# Substitutions in a minibinder against bis(5'-nucleosyl)-tetraphosphatase

The target was bis(5'-nucleosyl)-tetraphosphatase [asymmetrical] from Planctomycetota.

Target sequence: MIQAAGYLVFRDHPRRQFLLMRHADRWDLPKGHVDDGESILQTARRELWEETGIGANDFVHDKDFLFQIQYRVKGRKSGKPRDKRVSIFLAQLTSDVEIVPTEHPGFEWFDWAPPHQIQPQTIDPLLAYAEAFFDQHNATQR

Starting binder sequence: MSEEKAARFAELARKFIEQLERSGRSRIEDVTIEARRSENADGELRPVLRIRFANGSIIVPLL

The two are predicted to dock like this:
Amino acid sequence: MIQAAGYLVFRDHPRRQFLLMRHADRWDLPKGHVDDGESILQTARRELWEETGIGANDFVHDKDFLFQIQYRVKGRKSGKPRDKRVSIFLAQLTSDVEIVPTEHPGFEWFDWAPPHQIQPQTIDPLLAYAEAFFDQHNATQR
Amino acid sequence: MSEEKAARFAELARKFIEQLERSGRSRIEDVTIEARRSENADGELRPVLRIRFANGSIIVPLL
């Protein structure tokens, strides 16, 4: 199984917004492939730092939030079907941080205004779960 | 599990499923709730919602 892990990052200032990274002609979350010997949480923290410069002291990790989506992909080397799982945790920024993209092409802070129709594969269902999660948990303080 | 916790789990699951259906995603083929050890750093058994589509599945904890 191919695994990737990352973060959905929220900030409250200047408005309630979430972070998406620009990758070629699409949006993505700060995420990457799970390295040998890493947990998915270790991967998510490492990729957040590498892609954005957001470190462990800049946010609160939510212990209840985990969105996982699994689908089949074509293995690049084998050409055979393989399962891929993407695991997304929730981070709430606690300080003003400047995003420092380490790659290209960039990033954007999107206003939180559900329902969202940005990208149907992972982002849209992730944001739908986040809306339900916040409603049930009153997560504006998390 | 208390009745209060069960009601909160059911409400989260209901809201999420409604939003998925409104988004025009593929038809849901199966919905199950199962116990899984959390990968969110505590290893505790937690109820998770599994939603299966023709082209994949979504798995989320309910608490």
């Amino acid at each position: 199984m191919i695994q990737a892990a990352g973060y959905l990052v929220f900030r409250d200032h200047p408005r309630r917004q979430f972070l998406l990274m620009r990758h070629a002609d699409r949006w993505d979350l700060p995420k990457g492939h799970v390295d040998d010997g890493e947990s998915i949480l270790q991967t998510a923290r490492r990729e957040l730092w590498e892609e954005t410069g957001i470190g462990a002291n800049d946010f609160v990790h939510d212990k209840d939030f985990l969105f996982q989506i699994q689908y089949r992909v074509k293995g690049r080397k084998s050409g055979k079907p393989r399962d891929k799982r993407v695991s997304i945790f929730l981070a709430q920024l606690t300080s003003d941080v400047e995003i420092v993209p380490t790659e290209h092409p960039g990033f954007e802070w999107f206003d939180w205004a559900p329902p969202h129709q940005i990208q149907p594969q992972t982002i849209d269902p992730l944001l739908a779960y986040a809306e339900a999660f916040f409603d049930q948990h009153n997560a504006t303080q998390r | 599990m208390s009745e209060e916790k069960a009601a909160r789990f059911a409400e989260l699951a209901r809201k999420f499923i409604e939003q998925l259906e409104r988004s025009g995603r593929s038809r849901i083929e199966d919905v199950t709730i199962e116990a899984r050890r959390s990968e969110n750093a505590d290893g505790e058994l937690r109820p998770v919602l599994r939603i299966r589509f023709a082209n994949g599945s979504i798995i989320v904890p309910l608490l």

All structures and outcomes here were computed, not measured, and real binding may differ.

## Candidate 1: K15R

The K15R variant probably bound about as strongly as the starting design. In the binder's first helix, K15 had formed a salt bridge with target D135, whereas arginine only grazed that residue. The positive charge was preserved, and the exact pairing apparently mattered little. The starting design remained the running best.

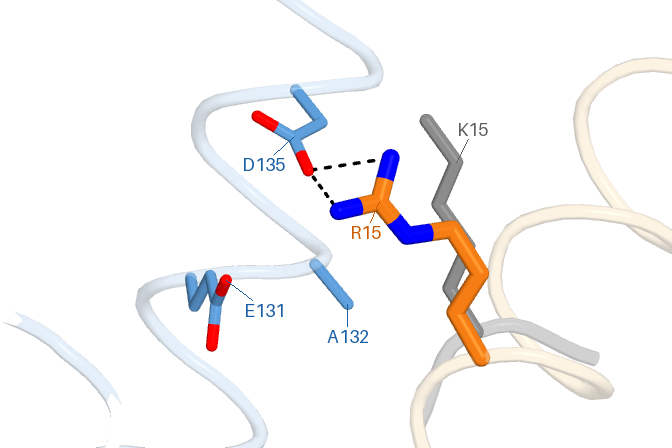
K15R near target E131, A132 and D135, with the old side chain in gray, the new one in orange and target residues in blue. Each close-up shows one of several predicted models, with close polar atoms joined by dashes; a bond that most other predictions lack is treated as absent in the text.

## Candidate 2: F16V and E39I

With F16V and E39I, predicted affinity worsened greatly, and neither was kept. In the first helix, binder F16 had rested against target A128 and Y129; the smaller valine reached only Y129. In a binder loop, isoleucine at 39 still touched target I40 and added F89, but could not make glutamate's hydrogen bond to Q68. Binder N40 and P61 also lost hydrogen bonds, to target D62 and Y129 respectively. Either substitution could have caused the decline.

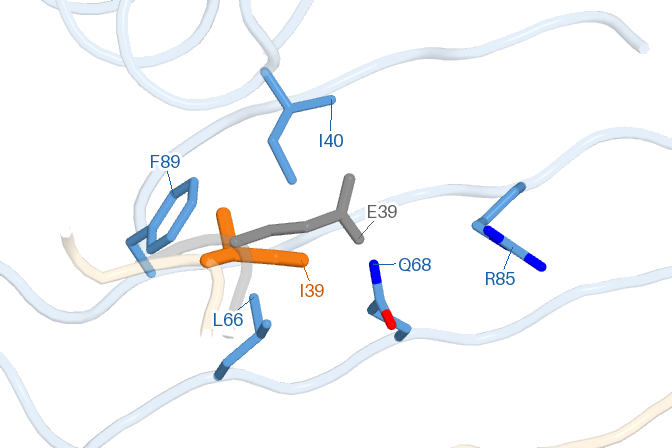
E39I with target I40, L66, Q68, R85 and F89.

## Candidate 3: E39S

Compared with the running best, E39S produced looser predicted binding and was dropped. Serine retained neither glutamate's contact with target I40 nor its hydrogen bond to Q68. Next door, binder N40 lost its bonds to the backbone of target D62 and F65, along with its contact with F89. The long glutamate may therefore have helped position the whole loop.

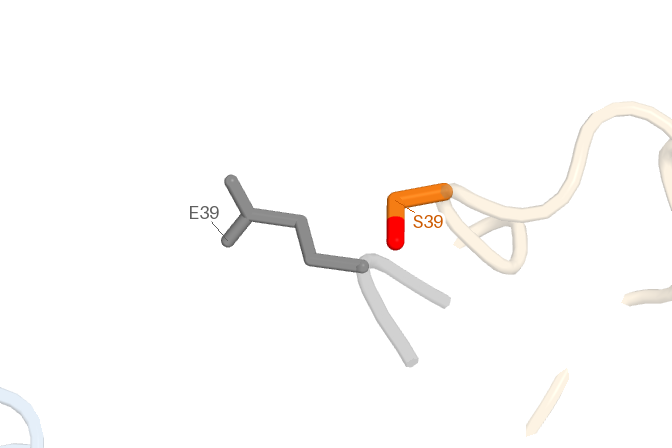
E39S, with the old binder laid onto the new pose and no target residue close enough to draw.

## Candidate 4: R8K

The R8K variant was predicted to bind about as strongly as the running best, which stayed unchanged. Binder R8, early in the first helix, had leaned against target Q136. Lysine did likewise and added a hydrogen bond to Q136 through its backbone. Either long, positively charged side chain seemed adequate here.

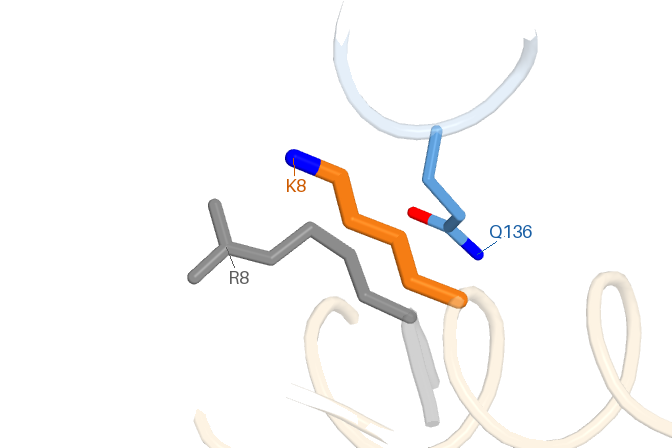
R8K beside target Q136.

## Candidate 5: Q19A and S23A

Predicted affinity improved with Q19A and S23A, both in the first helix. Binder Q19 had touched and hydrogen-bonded to target E131, while alanine sat against A128. Binder S23 had lacked a stable contact, while alanine brushed target P115, H116, Q117 and D124. Nearby, binder L20 gained target A128 and binder R22 engaged target P115 and Q117, although binder L12 lost target A132.

Alanine is small and favors helices, so the pair may have let this stretch settle closer to the target. Neither was tested alone, so the credit could not be divided. Both were carried into the new running best.

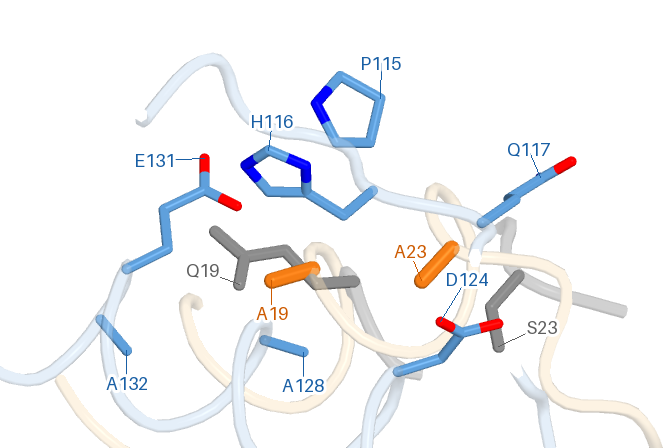
Q19A and S23A with target P115, H116, Q117, D124, A128, E131 and A132.

## Candidate 6: L12H

L12H gave tighter predicted binding than the new running best. Leucine at this first-helix position had been touching only target Q136, but histidine lay against A132, F133 and Q136. Binder K15 also gained contact with target A132 and D135, and the backbone of binder R8 bonded to target Q136. A flat, partly polar ring plausibly suited this mixed patch of target helix better than a branched hydrocarbon. L12H joined the two alanines in the running best.

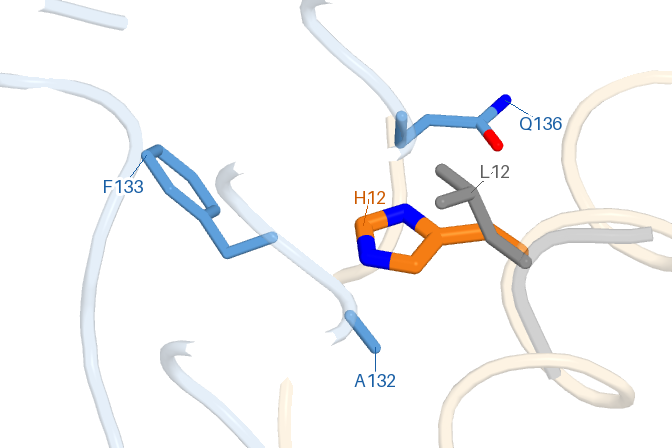
L12H with target A132, F133 and Q136.

## Candidate 7: N55D

The N55D variant was predicted to bind less strongly and was set aside. Binder N55, in the loop before the third strand, had lightly touched target Y71 and R72; aspartate made no lasting contact. The backbone pairing with target Q70 passed from binder S57 to I58, and contact with target F67 and I69 passed from binder I58 to I59. This suggested that the new charge favored a register shift, in which one strand slides along its partner.

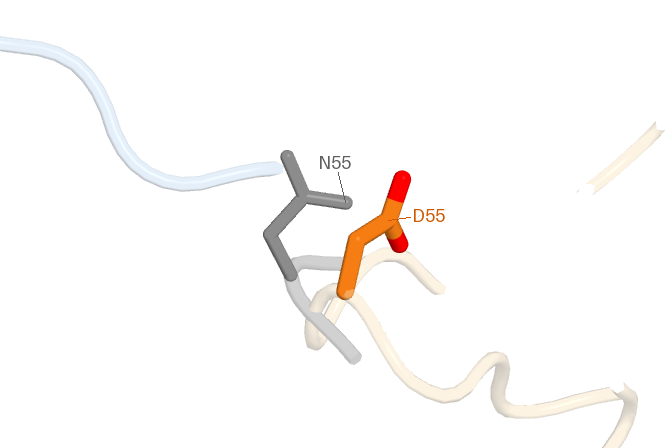
N55D, with no target residue near enough to be shown.

## Candidate 8: R8Y and N40H

With R8Y and N40H, modelled affinity fell sharply, and the pair was discarded. Tyrosine touched target Q136 and T140 but lacked the backbone bond to Q136, and binder H12 lost target A132 and F133. In the loop, histidine at 40 kept asparagine's interactions with target K63, F65 and F89, but not its hydrogen bonds to H61 and the D62 backbone. Both regions suffered, so neither substitution could be blamed alone.

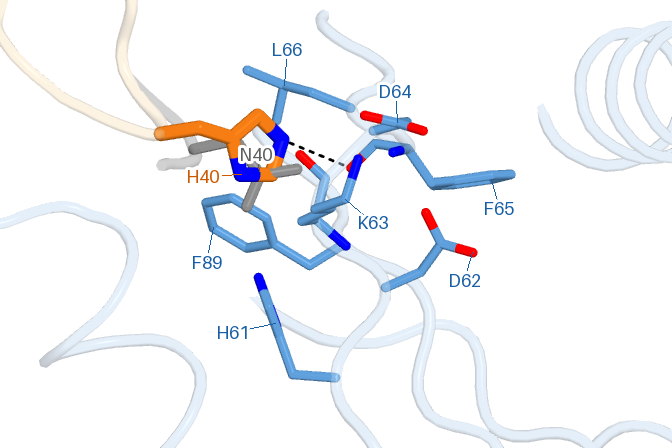
N40H among target H61, D62, K63, D64, F65, L66 and F89.

## Candidate 9: S57N

S57N produced predicted binding roughly equivalent to that of the running best, so serine stayed. At this position in the binder's third strand, serine and asparagine each paired with target Q70, backbone to backbone. Such a bond uses no side-chain atoms, which probably explained the tolerance.

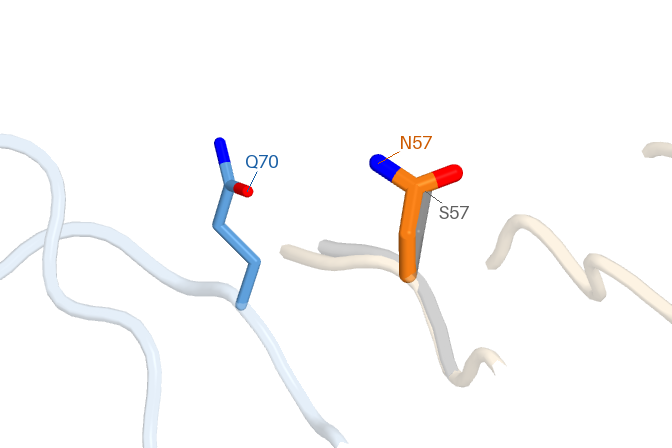
S57N beside target Q70.

## Candidate 10: S57I

The S57I variant was expected to bind about as strongly as the running best and was not adopted. The backbone bond to target Q70 survived, while binder K15 lost contact with target A132 at no evident cost. That a branched, nonpolar residue served as well as two polar ones reinforced the inference that position 57 contributed mainly its backbone.

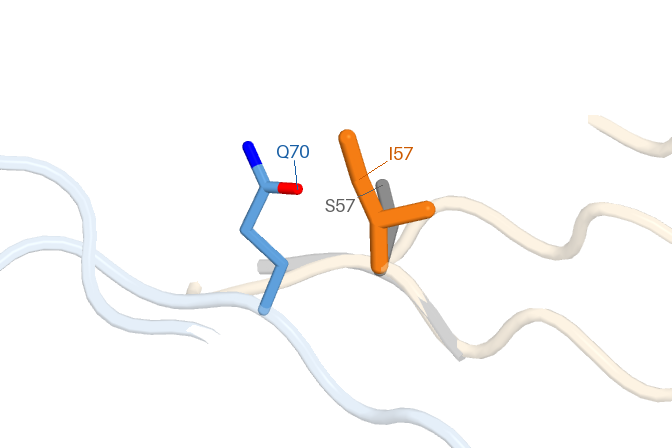
S57I beside target Q70.

## Candidate 11: N40G

Predicted affinity worsened with N40G, and asparagine was retained. Binder N40 had hydrogen-bonded to target H61 and the backbone of D62, K63 and F65, while nestling against K63 and F89. Glycine kept none of this, and binder E39 lost its bond to target Q68. An amide both donates and accepts hydrogen bonds, which likely suited this stretch of target backbone. As with E39S, changing one loop residue disturbed its neighbor.

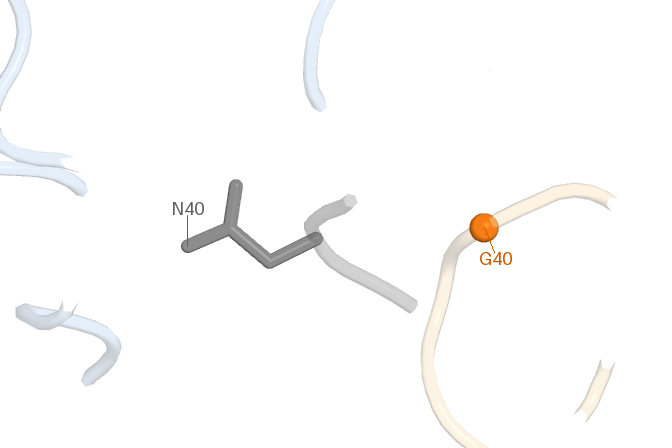
N40G, with the old binder overlaid on the new pose and no target residue within drawing range.

## Candidate 12: F16Y

Against the running best, F16Y gave about equivalent computed binding and was not carried forward. Tyrosine preserved phenylalanine's contacts with target A128 and Y129 and added a hydrogen bond to the P125 backbone. An added bond need not help, since a hydroxyl must give up water to form it, and the two effects may have cancelled here.

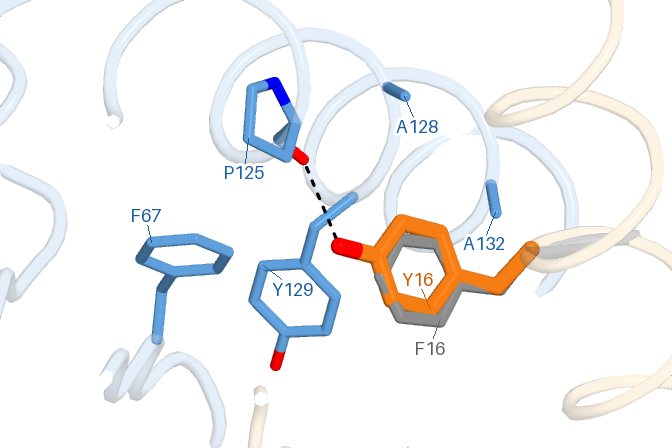
F16Y with target F67, P125, A128, Y129 and A132.

## Candidate 13: L62F

The L62F variant was predicted to bind less strongly and was rejected. Near the binder's C terminus, L62 had only skimmed target Y129, whereas phenylalanine pressed against Y129 and A132. Meanwhile, binder H12 lost target A132 and F133, and binder R8 lost its backbone bond to target Q136. The larger ring seemingly competed for surface that the first helix already used well.

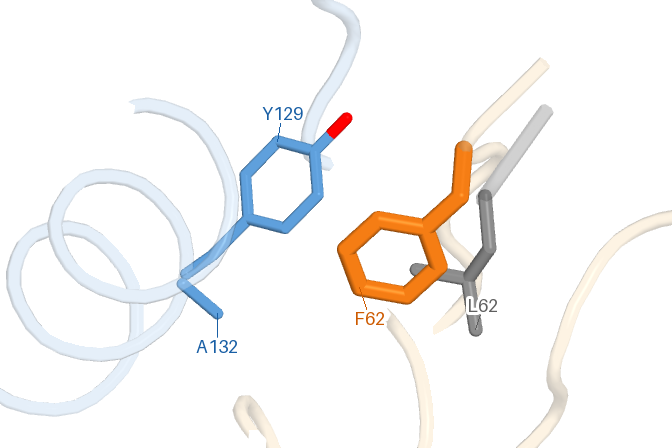
L62F with target Y129 and A132.

## Candidate 14: I58E

Predicted affinity dropped steeply with I58E, so isoleucine stayed. In the third strand, binder I58 had lain against the nonpolar target residues F67 and I69. Glutamate instead paired its backbone with target Q70, displacing binder S57. Binder I59 took over the nonpolar contacts, and binder V60 took over the backbone bond to target Q68. The strand had apparently slipped, perhaps to avoid burying a charge against a hydrophobic surface.

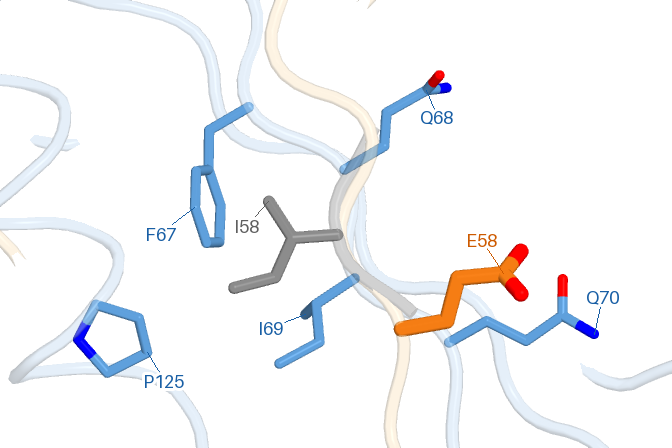
I58E with target F67, Q68, I69, Q70 and P125.

## Candidate 15: E11K and F16R

Together, E11K and F16R produced much looser predicted binding and were left behind. Lysine lost the faint contact that binder E11, in the first helix, had made with target Q136. Arginine at 16 kept target Y129 and bonded to Q136 but gave up A128, while binder H12 lost target A132 and F133. Placing a charge where an aromatic ring had fitted was a plausible cause, although E11K could not be excluded.

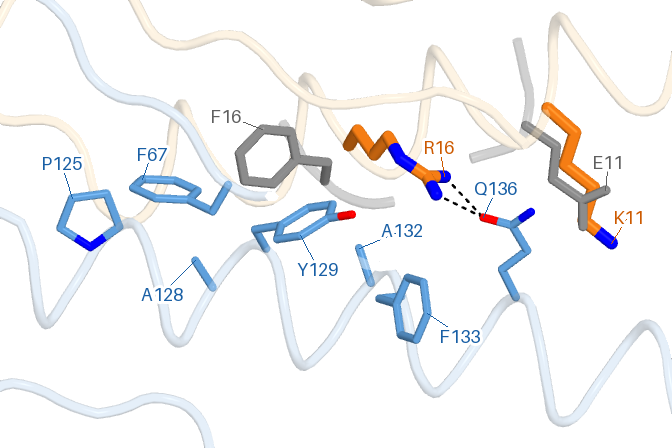
F16R and E11K with target F67, P125, A128, Y129, A132, F133 and Q136.

## Candidate 16: R8K and V60L

The variant with R8K and V60L was predicted to bind far less strongly and was not kept. The contacts did not explain this: lysine retained the backbone bond to target Q136, and leucine in the third strand touched target F67 and Y129 as valine had. Because R8K alone had been neutral, V60L was the likelier cause, though that earlier test used the starting design.

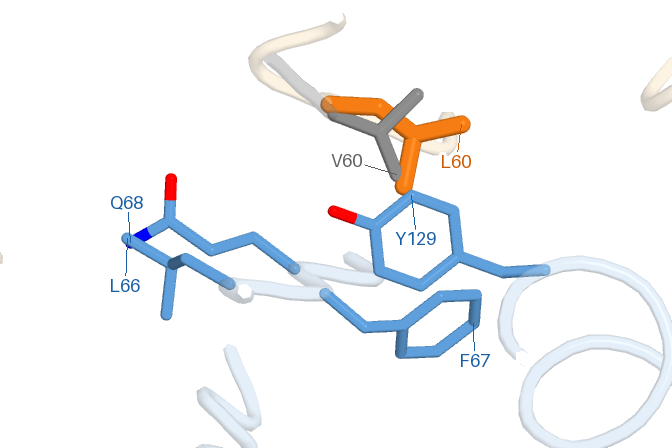
V60L with target L66, F67, Q68 and Y129.

## Candidate 17: K15R

When K15R was tried again, now on the running best with H12, A19 and A23, predicted affinity was essentially maintained. Binder K15 had touched target A132 and D135, with a salt bridge to D135 and a hydrogen bond to Q136. Arginine lost the salt bridge, kept the rest and also leaned on Q136. The bridge again appeared dispensable, and lysine remained.

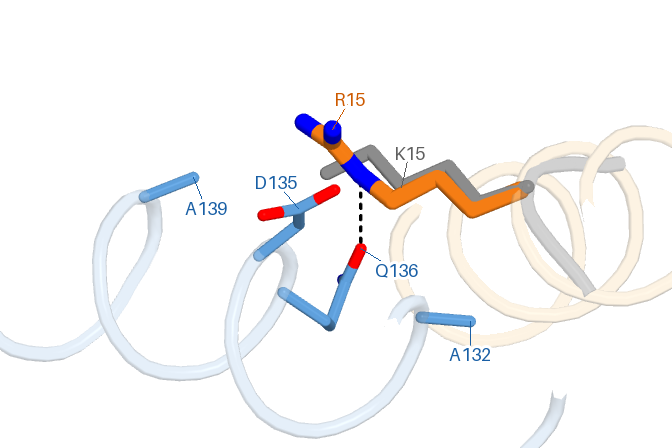
K15R with target A132, D135, Q136 and A139.

## Candidate 18: R22K

R22K gave modelled binding comparable to that of the running best, which kept arginine. Late in the first helix, lysine preserved arginine's contact with target P115 and its salt bridge with E131, losing the backbone hydrogen bond to Q117. Length and positive charge were apparently enough here.

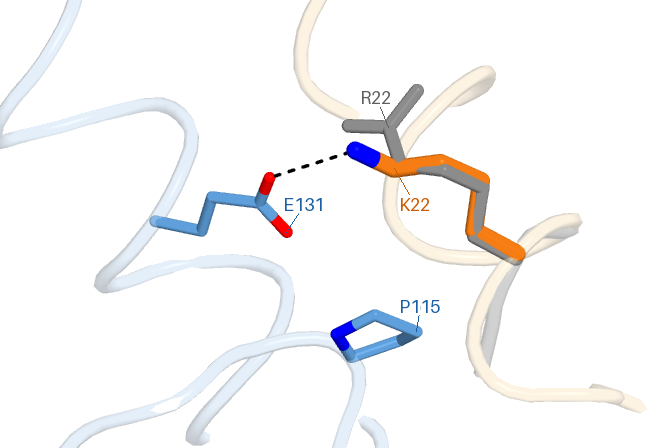
R22K with target P115 and E131.

## Candidate 19: E39S and V60F

With E39S and V60F, predicted affinity worsened greatly, and neither was retained. Serine touched target I40 but lost the hydrogen bond to Q68. Phenylalanine left valine's site on target F67 and Y129 for Q68 and Q70, and binder I58 replaced S57 as the backbone partner of target Q70. The ring may have been too bulky for the original register, but E39S had been harmful alone, so V60F could not take all the blame.

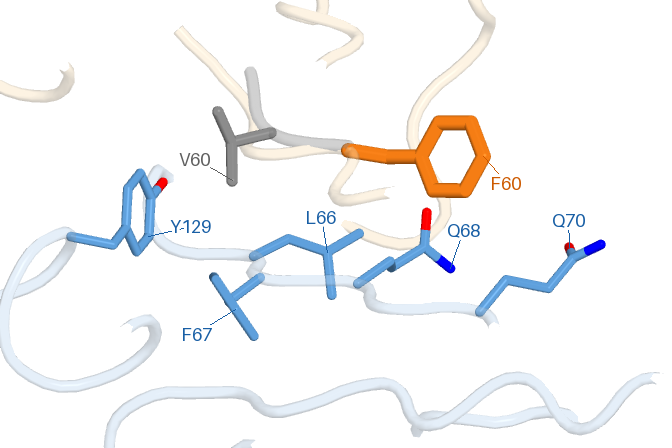
V60F with target L66, F67, Q68, Q70 and Y129.

## The final design: L12H, Q19A and S23A

Candidate 6 was the best overall. It was predicted to bind far better than the starting design, and its interface was modelled with confidence.

Final binder sequence: MSEEKAARFAEHARKFIEALERAGRSRIEDVTIEARRSENADGELRPVLRIRFANGSIIVPLL

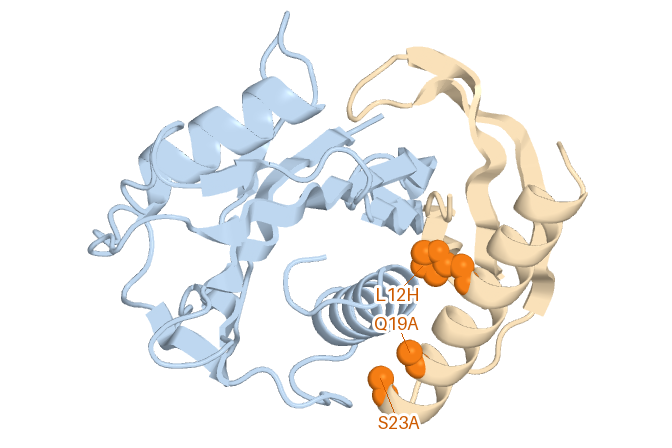
The whole final complex, with the target in pale blue, the binder in pale orange and side chains that differ from the start as orange spheres.

## What this target wants from a binder

Along the binder's first helix, the predictions favored histidine at 12 against target A132, F133 and Q136, and alanines at 19 and 23 taken together. Phenylalanine or tyrosine suited position 16 against target A128 and Y129; valine and arginine appeared there only in double substitutions, both of which fared badly. Binder positions 8, 15 and 22 accepted either lysine or arginine.

In the binder's loop, the predictions favored glutamate at 39, reaching target I40 and Q68, and asparagine at 40, bonding to target H61 and the nearby backbone. Shortening either weakened predicted binding and cost its neighbor contacts.

In the third strand, they favored backbone pairing of binder 57 and 59 with target Q70 and Q68, with isoleucine at 58 and valine at 60 covering target F67, I69 and Y129. Binder position 57 tolerated varied side chains. The predictions argued against a negative charge at binder 55 or 58, a bulky ring at 62 and, less certainly, anything larger than valine at 60.